# Tuning a nanobody against a Crinkler effector domain

The nanobody covers a mixed surface on a Crinkler effector N-terminal domain-containing protein from Glomeraceae: a largely polar loop, a short helix with the turn that follows it, and nonpolar side chains from nearby strands.

Target sequence: MANTLTLNCLVIPSAEPESVTRHSITTLKISTNETVDQLRPMIKERWPSLFENILPTNFILRKIDSGVVITISDQISQYNNRQGQRGEEMFPYQLISRHFPQQPPNDKIHIIVEI

Starting nanobody: QVQLVESGGGLVQAGGSLRLSCAASGRTFSRYAMGWFRQAPGKEREIVGAISGGGRTTYYADSVRGRVTISRDYAQNTVYLQMNSLKPEDTAVYYCAAGWWKSPDDIPYPEDFKYWGQGTQVTVSS

The two are predicted to dock like this:
Amino acid sequence: MANTLTLNCLVIPSAEPESVTRHSITTLKISTNETVDQLRPMIKERWPSLFENILPTNFILRKIDSGVVITISDQISQYNNRQGQRGEEMFPYQLISRHFPQQPPNDKIHIIVEI
Amino acid sequence: QVQLVESGGGLVQAGGSLRLSCAASGRTFSRYAMGWFRQAPGKEREIVGAISGGGRTTYYADSVRGRVTISRDYAQNTVYLQMNSLKPEDTAVYYCAAGWWKSPDDIPYPEDFKYWGQGTQVTVSS
Repeated sequence: MANTLTLNCLVIPSAEPESVTRHSITTLKISTNETVDQLRPMIKERWPSLFENILPTNFILRKIDSGVVITISDQISQYNNRQGQRGEEMFPYQLISRHFPQQPPNDKIHIIVEI
Repeated sequence: QVQLVESGGGLVQAGGSLRLSCAASGRTFSRYAMGWFRQAPGKEREIVGAISGGGRTTYYADSVRGRVTISRDYAQNTVYLQMNSLKPEDTAVYYCAAGWWKSPDDIPYPEDFKYWGQGTQVTVSS
């Protein structure tokens, strides 16, 4: 069964996690029947100036546990202090349903975009 | 760690032109977006213009659109702001900044720029 999910993605410059702000979050809609690779053009389209010099093969997608009680603001603060979840790498060939079989809580970060 | 040093400010008559330079030190100059911000006495710091890390995307504030051009030289790690048709209201301290331009509305916000220069004064006489 195919479902459209709403996923919150956080972009993190790995060398400078303290630069993460509220502007580092975007929300994307994707079907459970699509592949992880299909997220890449959606992410690039949301921030064309940011990703201008970043090849699609150079950003890593990681799923994080969204069953946490802390707020998105607290999650951002954890990344600013290098205490955020590393997450499970999402490989391009995998289906979205492999990582998100159903809609996760809408008020949490679901995916880290490492650049 | 990026250090930014502005130069090229000064006194100019209304209608004149001025070119500001910002020399950047650091290994990753080309990965950062570069911005020019300005602050007049008693006012908040405001965006003038920004250029993406790759140089293909630019932004200009409405108050200066058509009168300024931002460019960057990757060999010299320098960003430039060419200002033409200057007006007295352009009088301000101009700051160079570097950071990750990532706002969803494509407006460069100061909070997204981590590195700042000390500023250069531009004074436009009437």

Numbering runs sequentially along each chain, not by an antibody scheme. At the start, the nanobody's CDR3 loop reaches the target's P13, L50, I115 and the stretch from E16 to S24. CDR2 meets target S49 and E52, and CDR1 meets target E16 and N53.

All structures and binding changes here come from a model's assessment of each interface, and none is measured. Substitutions are always in the nanobody, and each mutant is compared with its parent, the best design so far.

## 1. S52Y

S52Y is predicted to weaken binding. The CDR2 serine rests against target S49 and hydrogen-bonds to target E52. Tyrosine may be too bulky for this arrangement, though the mutant has no reliable pose to confirm it.

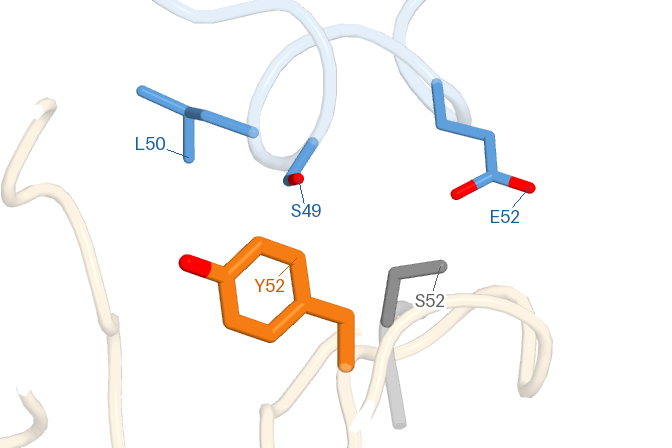
S52Y near target S49, L50 and E52, with the old side chain gray, the new one orange and target residues blue. The close-ups each come from a single predicted structure, whose polar contacts are dashed; the discussion ignores those that don't recur across predictions.

## 2. W100N + S103H + E111Q

Predicted binding weakens sharply with W100N + S103H + E111Q, and the pose becomes uncertain. In the parent's CDR3, W100 covers target P13, L50 and I115, S103 touches target H23, and E111 forms a salt bridge with target R22. Losing either the large ring or the charge could be costly.

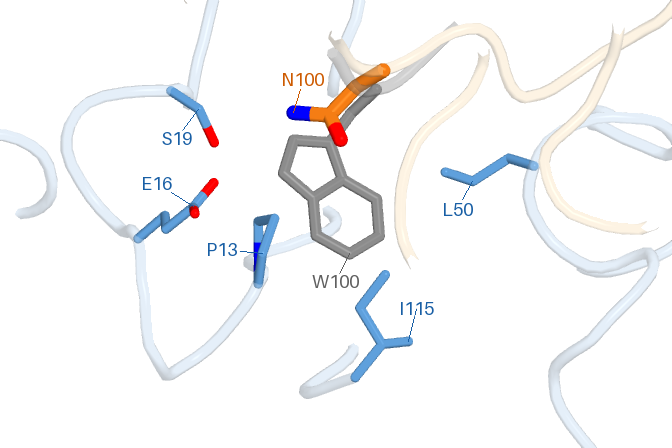
W100N, laid onto the parent's pose, near target P13, E16, L50 and I115.

## 3. W101N + K102N + S103N

W101N + K102N + S103N is predicted to weaken binding greatly. These CDR3 positions lie against target S49, H23 and S24, and K102 hydrogen-bonds to target S19 and W47. A run of short, polar asparagines probably fills this space poorly, but the model cannot place the mutant with confidence.

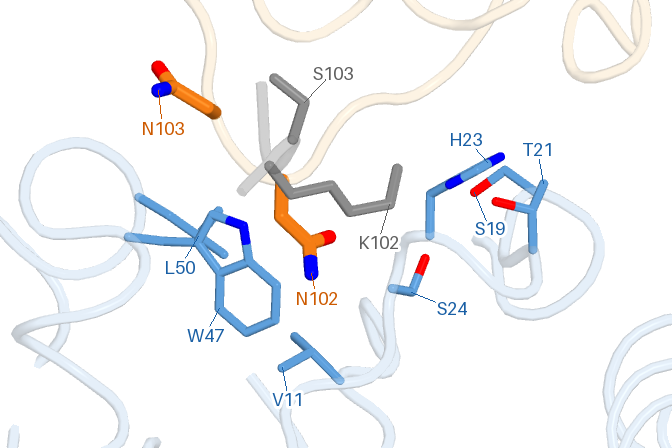
K102N and S103N near target S19, H23, S24 and W47.

## 4. S30Y + G53E + D112S

With S30Y + G53E + D112S, the model predicts weaker binding and no dependable pose. S30 in CDR1 bonds to target N53 through backbone, and D112 in CDR3 hydrogen-bonds to target T21 and H23. Serine may not replace those aspartate bonds, while G53E could bring a repelling charge near target E52.

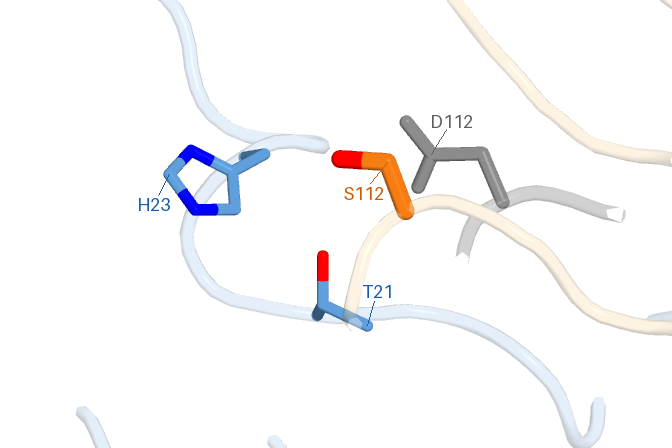
D112S beside target T21 and H23.

## 5. D112N

D112N alone is predicted to weaken binding severely, leaving the pose unresolved. Asparagine keeps aspartate's shape but drops its charge and turns an acceptor into a donor. This suggests that target T21 and H23 prefer a carboxylate partner.

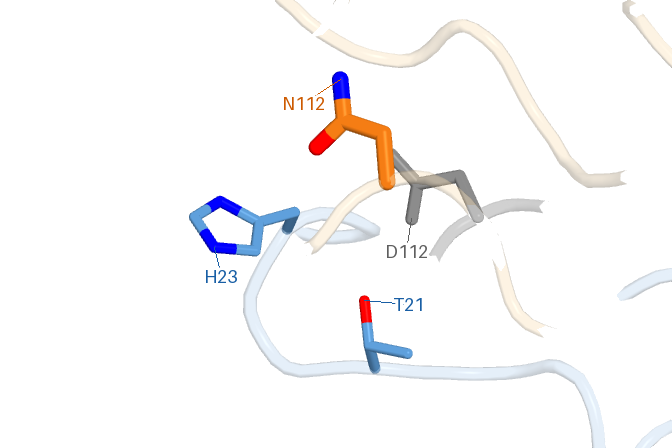
D112N beside target T21 and H23.

## 6. D112N + Y115L

D112N + Y115L gives much weaker predicted binding, again without a trustworthy pose. Leucine cannot make the hydrogen bond from Y115 in CDR3 to target E16. Since D112N is so costly alone, the comparison says little about Y115L.

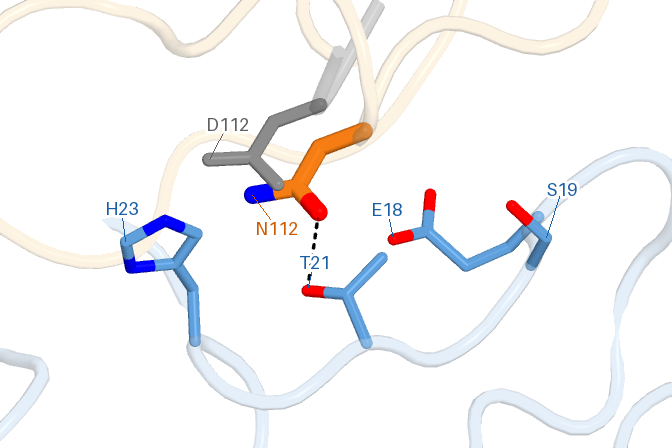
D112N near target E18, S19, T21 and H23.

## 7. R56H + E111Q + Y115R

R56H + E111Q + Y115R is predicted to weaken binding. The parent has salt bridges from R56 in CDR2 to target E52 and from E111 to target R22, and Y115 bonds to target E16. Both bridges are probably lost, although the uncertain pose leaves the cause open.

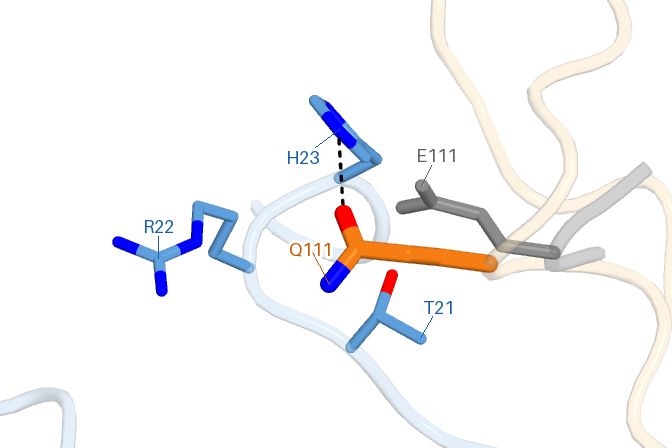
E111Q near target T21, R22 and H23.

## 8. T57S + K102L

T57S + K102L is predicted to strengthen binding and becomes the parent. Lysine 102 touched target H23 and S24 and bonded to the backbone of target S19. Leucine instead nestles among target P13, S19, S24 and L50, keeping the backbone bond to target W47. In CDR2, position 57 trades hydrogen bonds with target E52 for one with target S49.

Nearby, P104 moves from target H23 to T26, R46 and W47, while the bonds from D112 to target H23 and Y115 to target E16 disappear. Burying leucine in a nonpolar pocket is a plausible source of the gain, but neither substitution is tested alone.

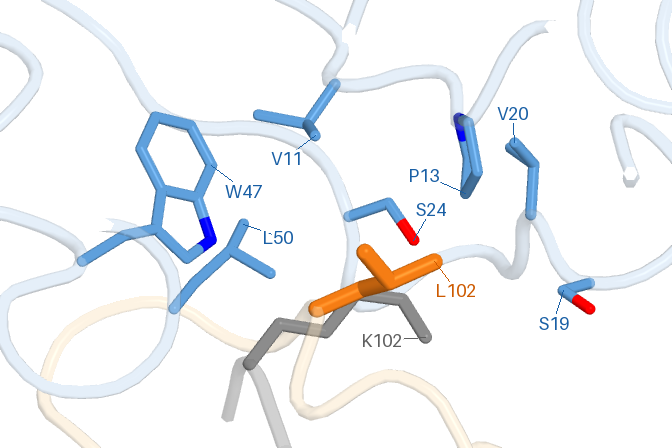
K102L among target V11, P13, S19, S24, W47 and L50.

## 9. P104R

P104R leaves predicted binding about the same, so the parent stays. Like proline, the CDR3 arginine contacts target T26 and W47, and it adds hydrogen bonds to the backbone of target H23 and I25. However, it sits near the like charge of target R46, and L102 loses contact with target S24. These effects may cancel.

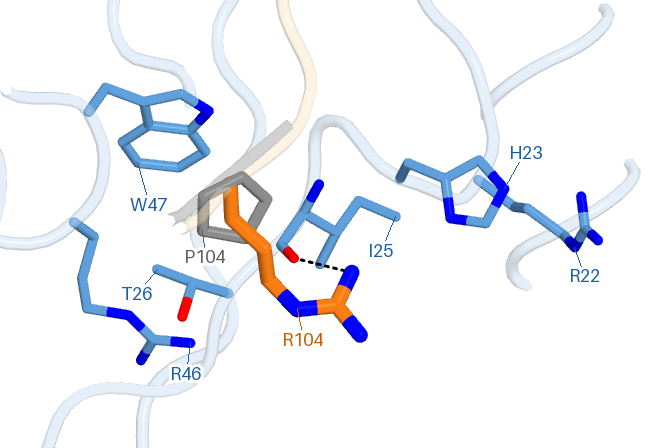
P104R near target H23, I25, T26, R46 and W47.

## 10. D112T

The model predicts that D112T weakens binding drastically. The parent's aspartate still hydrogen-bonds to target T21. Threonine is shorter and uncharged, and although its pose is unreliable, the result again points to a need for the carboxylate.

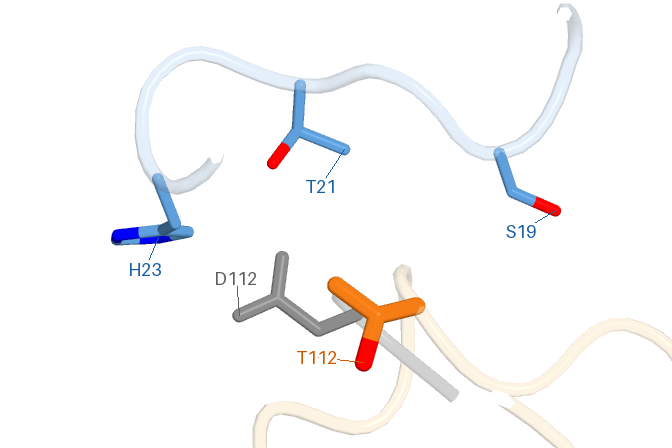
D112T near target S19, T21 and H23.

## 11. L102S + S103Q

For L102S + S103Q, predicted binding is far weaker and no clear pose emerges. Both parent residues make backbone hydrogen bonds with target W47. Serine would leave the pocket by target P13 and L50 largely empty, and glutamine might crowd the adjacent turn.

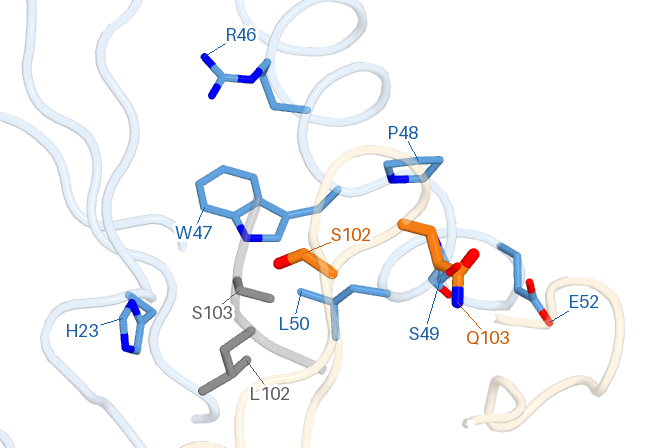
L102S and S103Q, laid onto the parent's pose, near target H23, W47 and L50.

## 12. S52Y

On the current parent, S52Y is predicted to strengthen binding, and it is kept. Tyrosine gives up serine's bond to target E52 but lies against both target S49 and L50. W100 gains contact with target S19, while G54, G55 and R56 lose backbone-mediated bonds to target E52.

The same substitution weakened predicted binding in mutant 1. The only sequence difference is T57S + K102L, which may let the interface accommodate the ring. An outcome can depend on the parent.

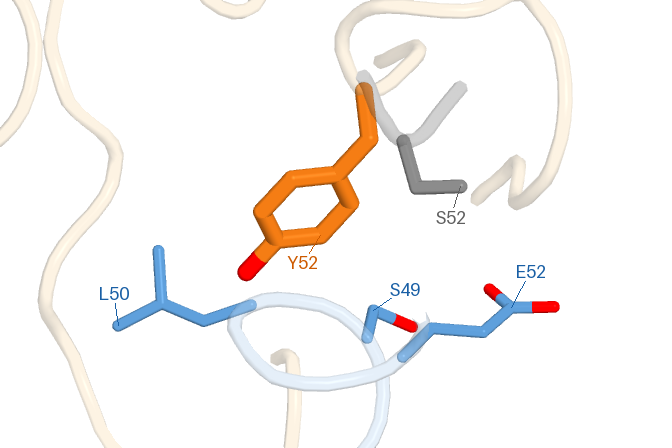
S52Y near target S49, L50 and E52.

## 13. Y52L + D106I

Y52L + D106I is predicted to weaken binding greatly, and the pose is in doubt. D106 in CDR3 sits against target P48 and hydrogen-bonds to both the backbone and side chain of target S49. Isoleucine cannot supply such bonds, and leucine may not replace the flat ring of Y52.

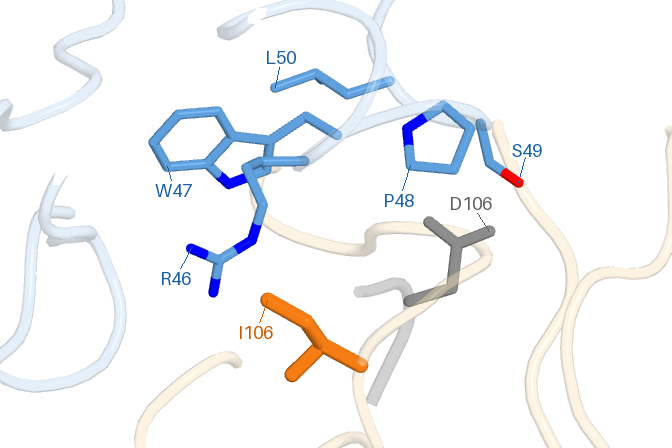
D106I, laid onto the parent's pose, near target P48 and S49.

## 14. Y32I + Y52N + S103L

A large loss of predicted binding follows Y32I + Y52N + S103L, with no settled pose. Y32I removes the CDR1 hydroxyl that bonds to target E16, and Y52N removes the ring over target S49 and L50. S103L adds bulk beside target H23 and W47. Any of these could be responsible.

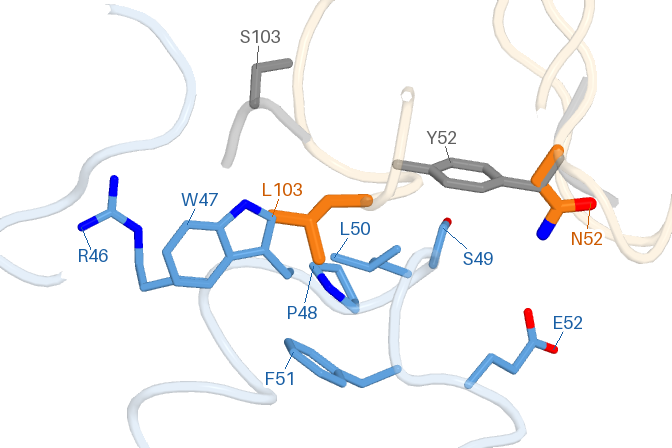
S103L and Y52N, laid onto the parent's pose, near target W47, S49, L50 and E52.

## 15. G55K + W101L + P110E

G55K + W101L + P110E is predicted to strengthen binding and becomes the parent. None of the replaced residues had a consistent target contact. K55 in CDR2 now leans on target E52 and makes a backbone hydrogen bond with it. In CDR3, L101 only grazes target W47 and L50, and E110 has no regular partner.

W100 gains contact with target L50, and L102 with target V11 and S19. Closer nonpolar packing may outweigh the contacts lost from Y52 to target L50, S57 to target E52 and S103 to target W47.

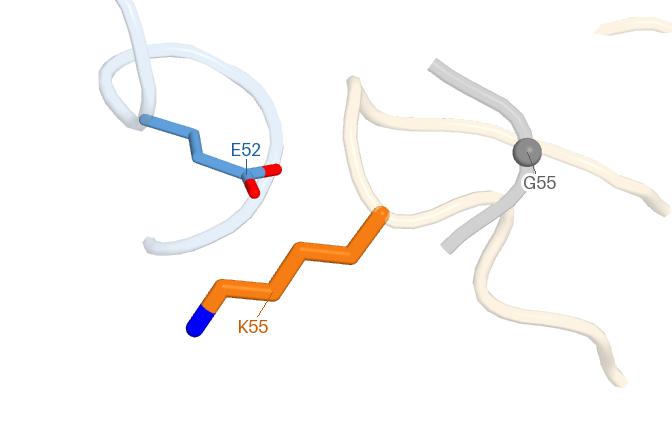
G55K beside target E52, with the old binder laid onto the new pose.

## 16. R56G + D105Y + P108V

Predicted binding strengthens with R56G + D105Y + P108V, and all three are carried forward. At CDR3 position 105, tyrosine exchanges a salt bridge with target R46 for packing and a hydrogen bond, keeping the backbone pairing. Positions 56 and 108 have no persistent contacts before or after. K55 stops packing against target E52, and P104 against target R46.

An aromatic ring suits arginine's broad side chain, which may explain the gain, though the other substitutions could act through loop shape.

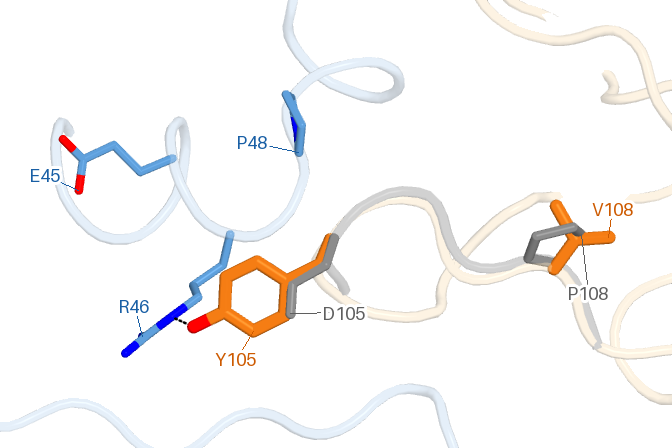
D105Y and P108V near target E45, R46 and P48.

## 17. G53S + K114Q

G53S + K114Q is predicted to weaken binding, so the parent stays. K114 in CDR3 rests on target S19, whereas glutamine only brushes target E18 and S19. Position 53 remains peripheral. CDR2 regains some contacts with target L50 and E52, but G54 loses its bond to target E52, W100 leaves target L50, and L102 leaves target V11. Looser CDR3 packing may be the greater cost.

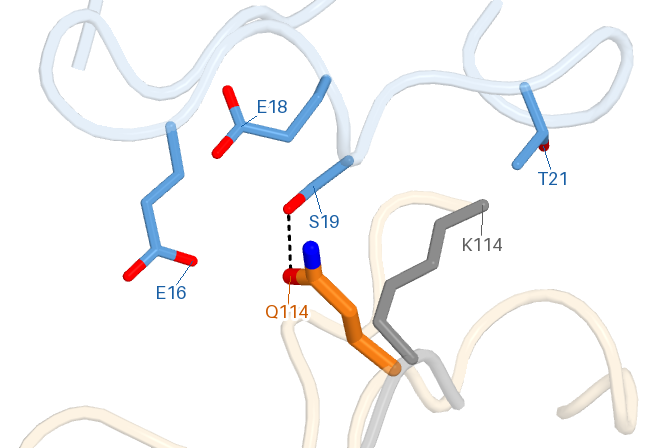
K114Q near target E16, E18, S19 and T21.

## The resulting design

Mutant 16 is the best overall, with a confidently modelled interface and much stronger predicted binding than the start. It carries S52Y + G55K + R56G + T57S + W101L + K102L + D105Y + P108V + P110E.

Final nanobody: QVQLVESGGGLVQAGGSLRLSCAASGRTFSRYAMGWFRQAPGKEREIVGAIYGGKGSTYYADSVRGRVTISRDYAQNTVYLQMNSLKPEDTAVYYCAAGWLLSPYDIVYEEDFKYWGQGTQVTVSS

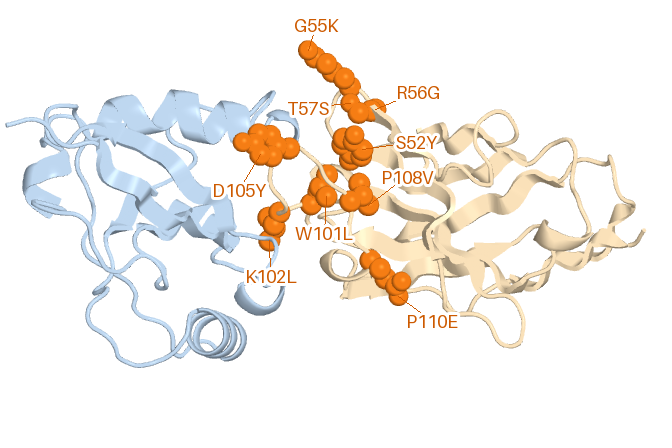
The final complex, with the target pale blue, the binder pale orange and side chains that differ from the start as orange spheres.

## What this target wants from a binder

The predictions favor a nonpolar core in CDR3: a large aromatic at 100 over target P13, L50 and I115, and leucine at 102 reaching target V11, P13, V20 and L50. Alongside, they favor tyrosine at 105 against target R46 and, once T57S + K102L is present, tyrosine at 52 against target S49.

The favored rim is polar. Nanobody Y32 and Y115 hydrogen-bond to target E16, D106 bonds to target S49, E111 pairs with target R22, and G54 and K55 make backbone bonds with target E52. Most of these preferences rest on modelled contacts and combined substitutions.

The clearest thing to avoid is replacing D112: asparagine and threonine each greatly weaken predicted binding, even though the aspartate has no consistent target contact in the final model. The predictions also disfavor combinations that put small polar residues at 100 or 102, enlarge S103, or remove the acids at 106 or 111.